Substitutions in a nanobody designed against Immunity protein 50

Target, Immunity protein 50 from Enterobacterales (possibly a single domain of it): MDSSDKMIFWNELDGAALLNRVFSEPVKISHVELFDFSVNRNGPSVIVSFDLIDQLPDKAPPKWGEFNRCRCGINCGGVDELEINGISTRLNALVIISSIDGTNYVRFLSEKFKLSLKCKHIQFMGPSVYLDG

Starting binder, a 117-residue nanobody (VHH): EVQLVESGGGLVQPGGSLRLSCVGSGRTFSLSLPGWYRQAPGQEPEFLARIIDDDDPVYADSVKGRFTISRDLAKSTVYLQMDYLKPEDTAVYYCNALGRYSTDEAWGQGTQVTVSS

Here is the predicted structure of the unmutated complex.
Amino acid sequence: MDSSDKMIFWNELDGAALLNRVFSEPVKISHVELFDFSVNRNGPSVIVSFDLIDQLPDKAPPKWGEFNRCRCGINCGGVDELEINGISTRLNALVIISSIDGTNYVRFLSEKFKLSLKCKHIQFMGPSVYLDG
Amino acid sequence: EVQLVESGGGLVQPGGSLRLSCVGSGRTFSLSLPGWYRQAPGQEPEFLARIIDDDDPVYADSVKGRFTISRDLAKSTVYLQMDYLKPEDTAVYYCNALGRYSTDEAWGQGTQVTVSS
């Protein structure tokens, strides 16, 4: 069985139940605005948080109030390889997630920043919303 | 291990065109995410273009509409078509390949492009 695959939608990841509930359409993995990332060597794990670009929940519960930003993240567990290159204060990055034989390869790519990792599992985090500005 | 060799650089007048080639070797080159970067003396490297999916390349804003990346899998070759060249396009141009199913990254040795009247 061919088990290689490129992830198309954030909705395909484990932990996407809330995402499925608050968006009427699947949310495509593409460009994001990076907010933060952290490395925990005890996992080892890498958590990346980011805002979706031009995509906001269209089925948000009323208790969420008004918002203009949507924060998401991924928790990459069982990280075996991690490479980070570059520094930038403005990080709109293209996200690529590929899987083969139970192993995931995650990249965040911008003009001046590259993050690449190999991991065993990915947990989607969020969404949450906030008002910027 | 993927190895990359660029060619096609040279001297061209402003407004002219040039096509760069990057021949890749190694078993996984066809699975890779190939791209192009450039670096002018005293400046940071600049991303130009990358092929992610079959017909969905990504371009830097500085070259969008003027540069076109493409590939010929049968020839194990990636191209950068550069049109309407300007003096500020003068740089060493590098081919790059990212593994789709690895964290590997490969670079060519570069080819000089000079745009001058």

Residues are numbered sequentially along each chain, not by an antibody scheme. The site lies mainly on the target's β-strands, where hydrophobic side chains (target L94, I96, I100, L109) are interspersed with charged ones (target E81, R107, K114). In the starting design, CDR3 hydrogen-bonds through its backbone to target Y105 and R107, CDR2 meets target K6, L94 and I96, and framework residue F47 rests against target E111.

All structures and binding outcomes here are computed, not measured. Each variant is made from the best design so far and compared with it. Substitutions, and residues not assigned to the target, are the binder's.

1. Consider I52→F + S102→F + T103→Q, which is predicted to weaken binding greatly. In the starting design, I52 in CDR2 lies against target L94 and I96. In CDR3, the S102 backbone bonds to target R107, while T103 hydrogen-bonds to target E81 and contacts target S116 and L117. All three replacements are larger and may crowd the interface, but the variant cannot be placed reliably enough to tell.

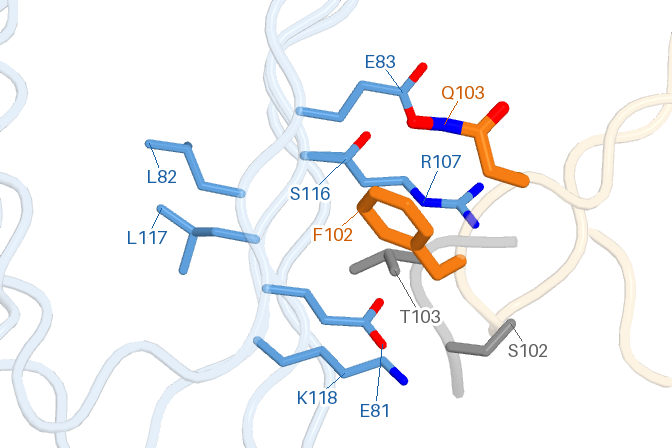
S102→F + T103→Q near target E81, R107 and S116, with old side chains gray, new ones orange and target residues blue. Each close-up shows one of several predicted models, with close polar atoms joined by dashes; the discussion ignores those that don't recur across predictions.

2. R50→W + S102→M + T103→N: predicted binding falls far below that of the starting design. R50 in CDR2, which only grazes target L109, becomes a bulky aromatic, and the CDR3 positions beside target R107 and E81 change again. No dependable complex emerges, so the loss cannot be assigned to one substitution.

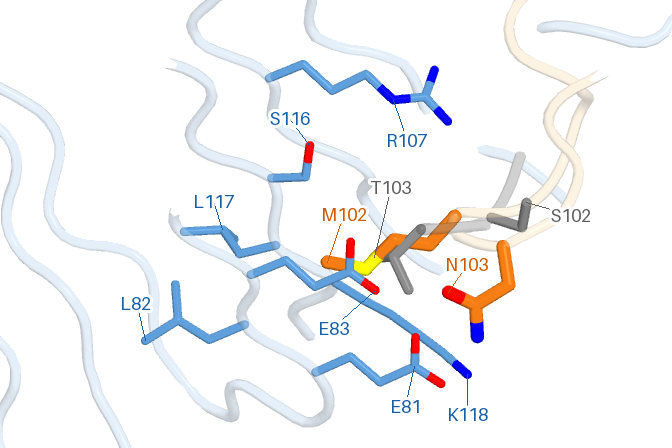
S102→M + T103→N beside target E81, R107, S116 and L117.

3. The L33→S + S102→G variant is expected to bind much more weakly than the starting design. L33 in CDR1 makes only marginal contact with target I96. Glycine could in principle keep the backbone bond from position 102 to target R107, but its flexibility may loosen the loop. The variant's position is too uncertain to confirm this.

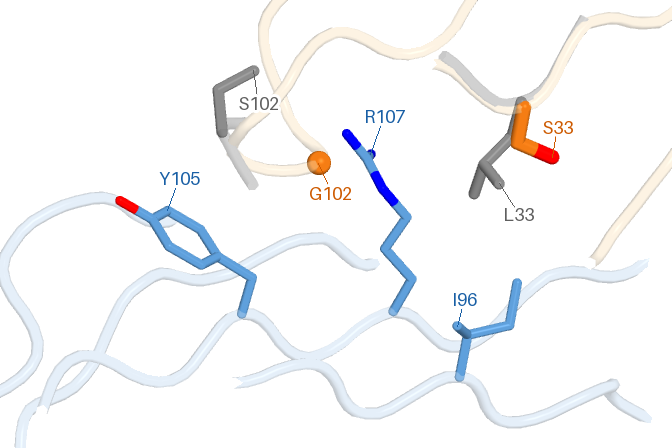
L33→S + S102→G, overlaid on the earlier pose, with target I96, Y105 and R107.

4. If Y101→S + T103→I + E105→D is applied, computed binding drops sharply. Y101 originally lies against target S4, S98, S99, I100 and Y105, and E105 forms a salt bridge with target K114. Serine offers much less surface, aspartate has a shorter reach, and isoleucine lacks the hydroxyl of T103. Without a reliable complex, these effects cannot be separated.

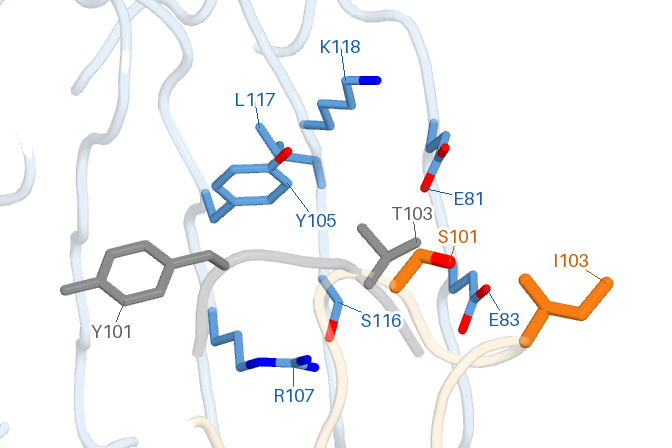
Y101→S + T103→I, overlaid on the earlier pose, with target E81, Y105 and S116.

5. Consider R50→K + R100→Y + E105→D, which is modelled as binding far worse, with no settled position on the target. Both arginines are peripheral, R100 merely brushing target K6, S98 and Y105. Shortening E105 may strain its salt bridge to target K114 even though the charge is kept, but that substitution is not tested alone.

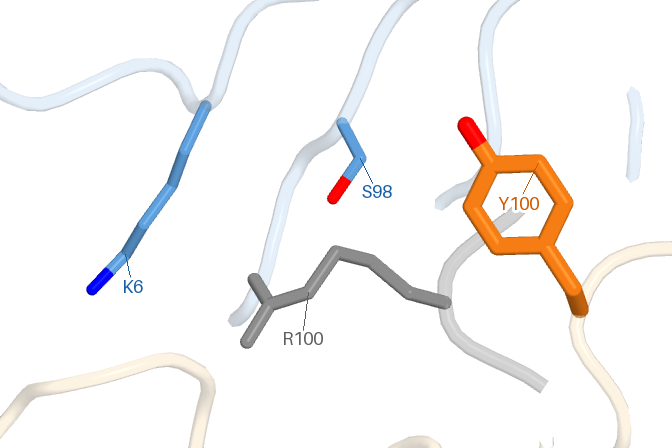
R100→Y, overlaid on the earlier pose, with target K6 and S98.

6. L98→G + Y101→F + T103→P: predicted binding deteriorates severely. Glycine removes the side chain that rests on target R107 and L109, phenylalanine drops the hydroxyl of Y101, and proline removes a backbone NH within the stretch that bonds to target R107. A distorted CDR3 is plausible, although no trustworthy structure is obtained.

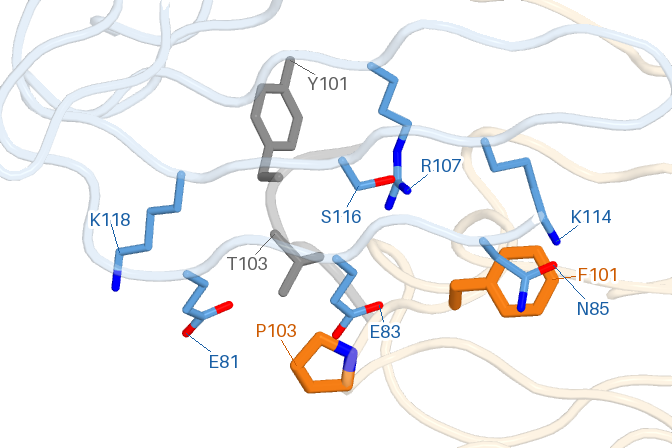
Y101→F + T103→P, overlaid on the earlier pose, with target E81, R107 and S116.

7. The L98→F + E105→L variant is expected to show far weaker binding than the starting design. Leucine cannot form the salt bridge to target K114, and a rigid ring may fit less easily than L98 against target R107 and L109. Both explanations are inferences, since the variant finds no well-defined placement.

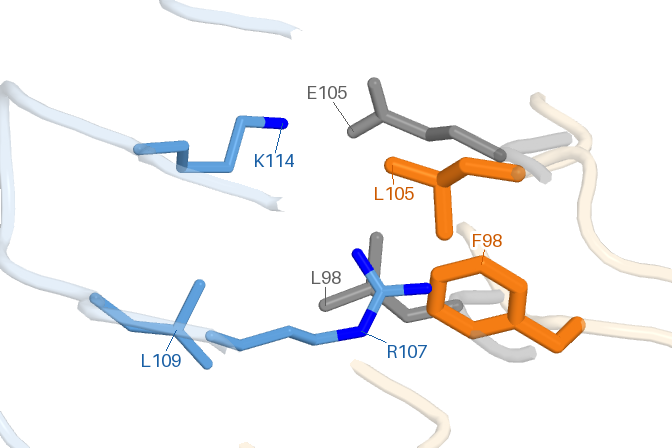
L98→F + E105→L, overlaid on the earlier pose, with target R107, L109 and K114.

8. If L33→Y + G99→F + T103→I is applied, predicted binding goes up. Where leucine hardly reached the target, Y33 contacts target K6 and I96 and hydrogen-bonds to target S98. I103 trades the hydrogen bond to target E81 for packing, stays against target S116 and L117, and adds a backbone bond to target R107. F99 keeps its own backbone bond to that arginine. Elsewhere, R100 gains a bond to the backbone of target D2, while D53 and Y101 lose packing against target K6 and S98, respectively. Fuller coverage of the strands probably helps, though the credit belongs to the set. This becomes the best design so far.

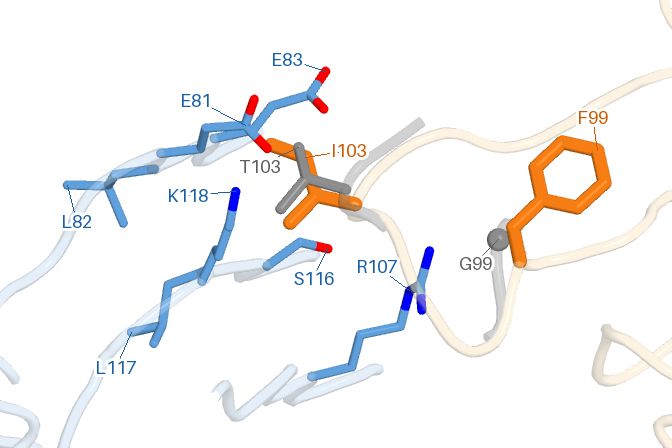
G99→F + T103→I beside target E81, R107, S116 and L117.

9. Consider R50→S + L98→K, which is predicted to bind much worse than variant 8. Serine shortens a side chain that only skims target L109. Lysine puts a positive charge where L98 rested on target R107 and L109, so repulsion from the arginine is a reasonable guess, though the new contacts cannot be resolved.

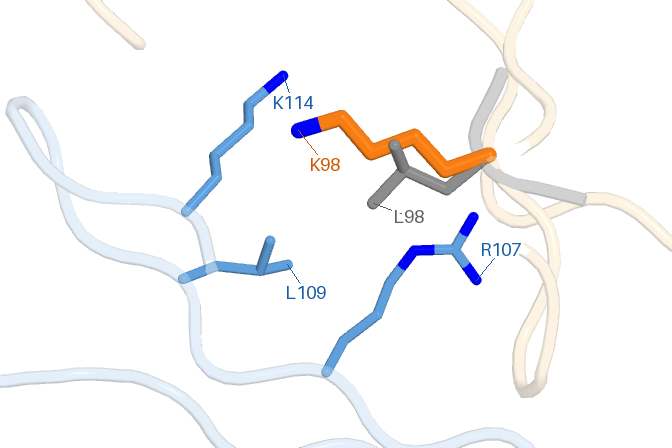
L98→K, overlaid on the earlier pose, with target R107, L109 and K114.

10. R100→P + Y101→S: modelled binding declines steeply from variant 8. P100 gives up the bond to target D2 but gains a backbone bond to target S98 and contact with target I100. S101 retains the backbone bond to target Y105, yet loses the tyrosine's hydrogen bond to target D5 and its packing against target D5, I100 and Y105. Losing the ring may outweigh what proline adds.

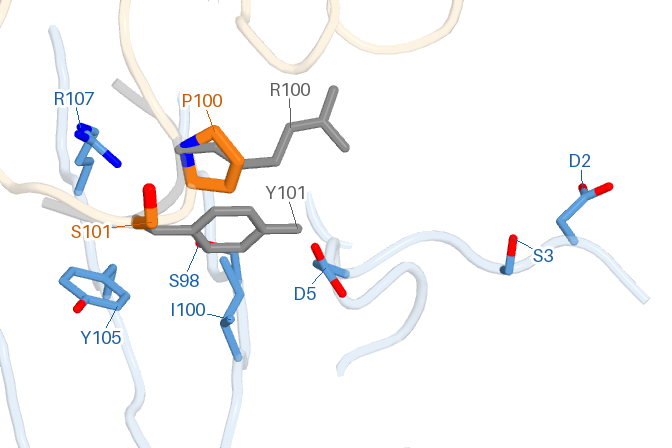
R100→P + Y101→S near target D2, D5, S98, I100 and Y105.

11. The Y33→L + D55→G + Y101→D variant is expected to bind more weakly than variant 8. L33 still touches target I96 but no longer reaches target K6 or S98, and D101 keeps only the backbone bond to target Y105. Position 55 has no stable contact either way. D53 and I103 gain packing against target K6 and E83, respectively, while R100 releases target D2. Removing both tyrosines is the likeliest cause of the decline.

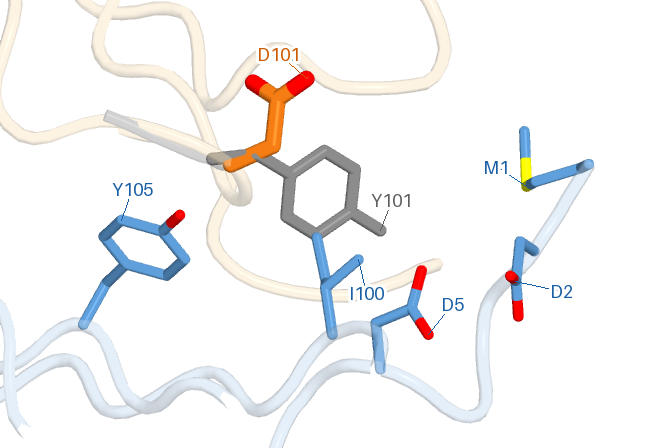
Y101→D near target D5, I100 and Y105.

12. If D53→G + L98→F is applied, computed binding goes down greatly. Glycine abolishes the salt bridge from position 53 to target K6. Y33 also loses contact with that lysine, and Y101 with target D5. F98 keeps target R107 and L109 and additionally reaches target K114, but the wider contact apparently does not compensate.

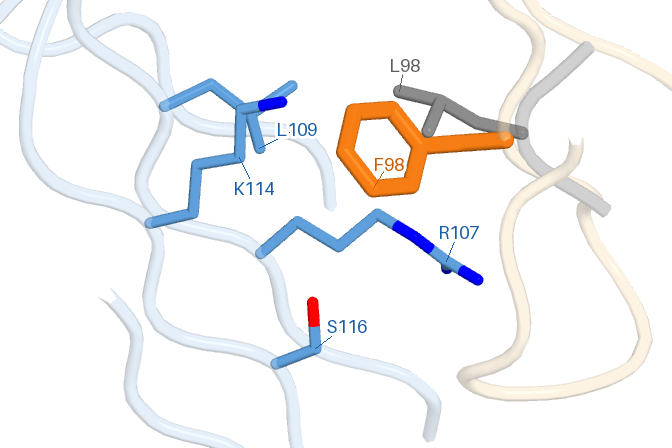
L98→F beside target R107, L109 and K114.

13. Consider I52→L + V58→I + I103→P, which is predicted to impair binding severely and yields no reliable complex. The CDR2 substitutions are conservative: I52 contacts target K6, L94 and I96, and V58 contacts target H31 and L94. Proline is the stronger suspect, because it constrains a backbone that bonds to target R107, but neither this variant nor variant 6 isolates it.

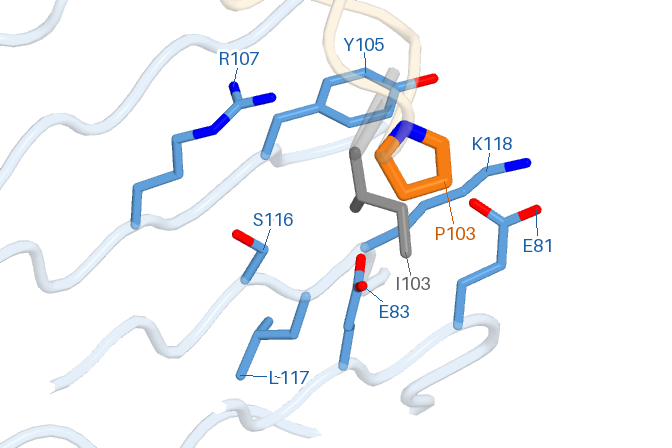
I103→P, overlaid on the earlier pose, with target E81, R107 and S116.

14. I52→Y + Y101→R: predicted binding is far poorer than in variant 8. Y52 keeps target I96 but loses target K6 and L94, suggesting that a ring fits this patch badly. R101 retains contact with target I100 and the backbone bond to target Y105, but none of the tyrosine's other contacts. I103 gains contact with target E83, but D104 also comes near that glutamate, and the like charges may repel.

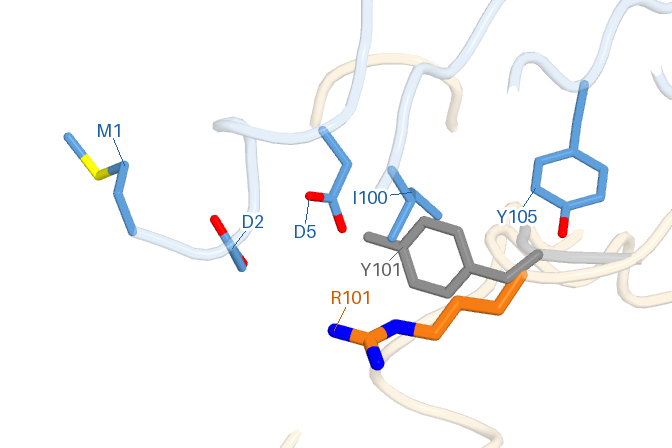
Y101→R near target D5, I100 and Y105.

15. The I52→L + R100→S variant is expected to bind more strongly than variant 8. L52 preserves the contacts with target K6, L94 and I96, while S100 exchanges the bond to target D2 for a backbone bond to target S98. F47 gains a backbone bond to target E111 and I103 reaches target K118, although Y101 loses target D5 and its packing against target Y105. The smaller residue at 100 may let CDR3 settle along the strands. Both substitutions are carried forward.

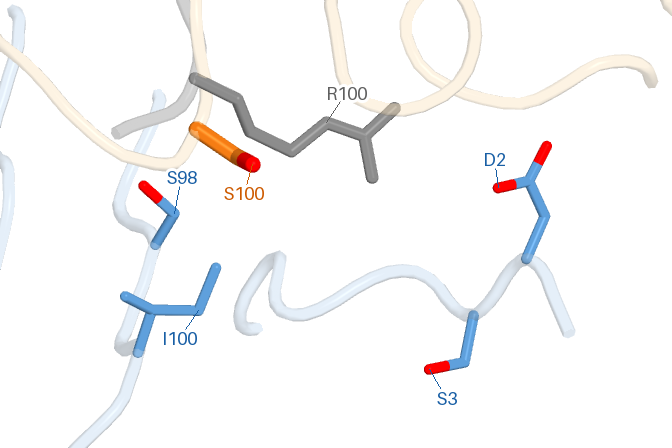
R100→S near target D2, S3, S98 and I100.

16. If L31→D + F99→P + S100→R is applied, modelled binding falls far below that of variant 15. In CDR1, D31 loses a faint contact with target D2. P99 keeps its backbone bond to target R107, but R100 merely rests against target S98 instead of bonding to it. The backbone bonds from F47 to target E111 and from I103 to target R107 also vanish, as does the contact of L52 with target K6. Although Y101 regains packing against target Y105, the scattered losses suggest a shifted binder.

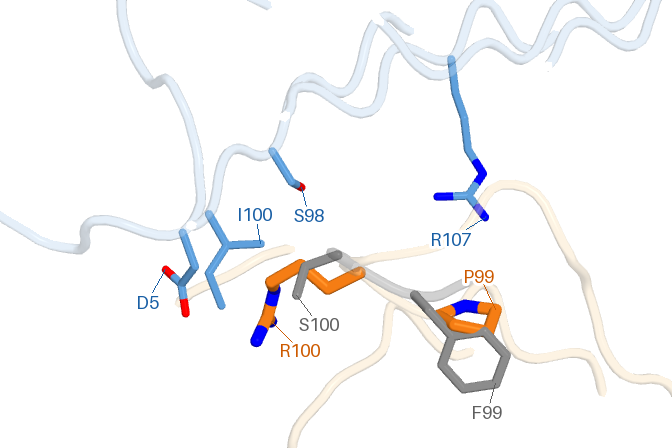
F99→P + S100→R near target S98, I100 and R107.

17. Consider S32→T + P57→L, which is predicted to improve binding over variant 15. Neither position 32 in CDR1 nor position 57 in CDR2 touches the target consistently, before or after, so their own contacts do not explain the gain. However, D56 acquires a salt bridge with target K6, perhaps because replacing the adjacent proline frees the loop. Both substitutions are kept.

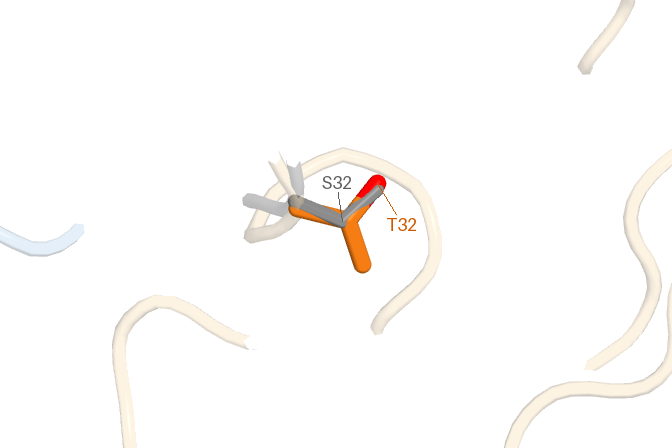
S32→T, with no target residue close enough to be drawn.

18. Y33→E + R50→S: predicted binding deteriorates greatly relative to variant 17, and the complex becomes ill-defined. Y33 had rested against target K6 and I96, whereas R50 only grazed target I96. Glutamate might pair with the lysine, but it probably replaces an aromatic ring poorly beside the hydrophobic isoleucine. A contribution from R50→S cannot be excluded.

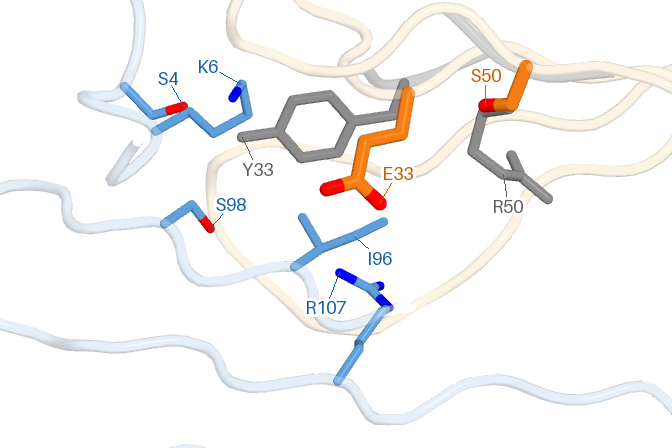
Y33→E + R50→S, overlaid on the earlier pose, with target K6, I96 and S98.

The best design overall is variant 17, which has a confidently modelled interface and is predicted to bind far better than the starting design. It carries S32→T + L33→Y + I52→L + P57→L + G99→F + R100→S + T103→I.

Final sequence: EVQLVESGGGLVQPGGSLRLSCVGSGRTFSLTYPGWYRQAPGQEPEFLARILDDDDLVYADSVKGRFTISRDLAKSTVYLQMDYLKPEDTAVYYCNALFSYSIDEAWGQGTQVTVSS

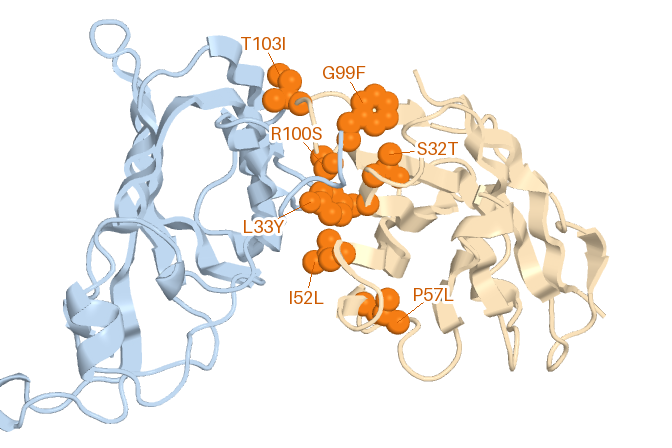
The final complex, with the target pale blue, the binder pale orange and side chains that differ from the start as orange spheres.

Against this target, the predictions favor a CDR3 held by backbone hydrogen bonds: positions 99, 102, 103 and 104 to target R107, position 100 to target S98, and position 101 to target Y105. The preferred side chains are leucine at 98 against target R107, a small serine at 100, tyrosine at 101 against target I100, isoleucine at 103 across target E81 and S116 to K118, and glutamate at 105 paired with target K114. Outside CDR3, they favor tyrosine at 33 and aliphatic residues at 52 and 58 to cover target K6, L94 and I96. Aspartate at 56 pairs with target K6 and K28, and the F47 backbone bonds to target E111.

The predictions disfavor variants with aromatic rings at 52 or 98, glycine or lysine at 98, proline at 103, or replacements of Y33, Y101, S102 or E105. Every variant that replaces R50 also fares badly, despite that residue's slight contact. Because all substitutions are made in combination, these preferences are inferred from groups of changes and are not established for single residues.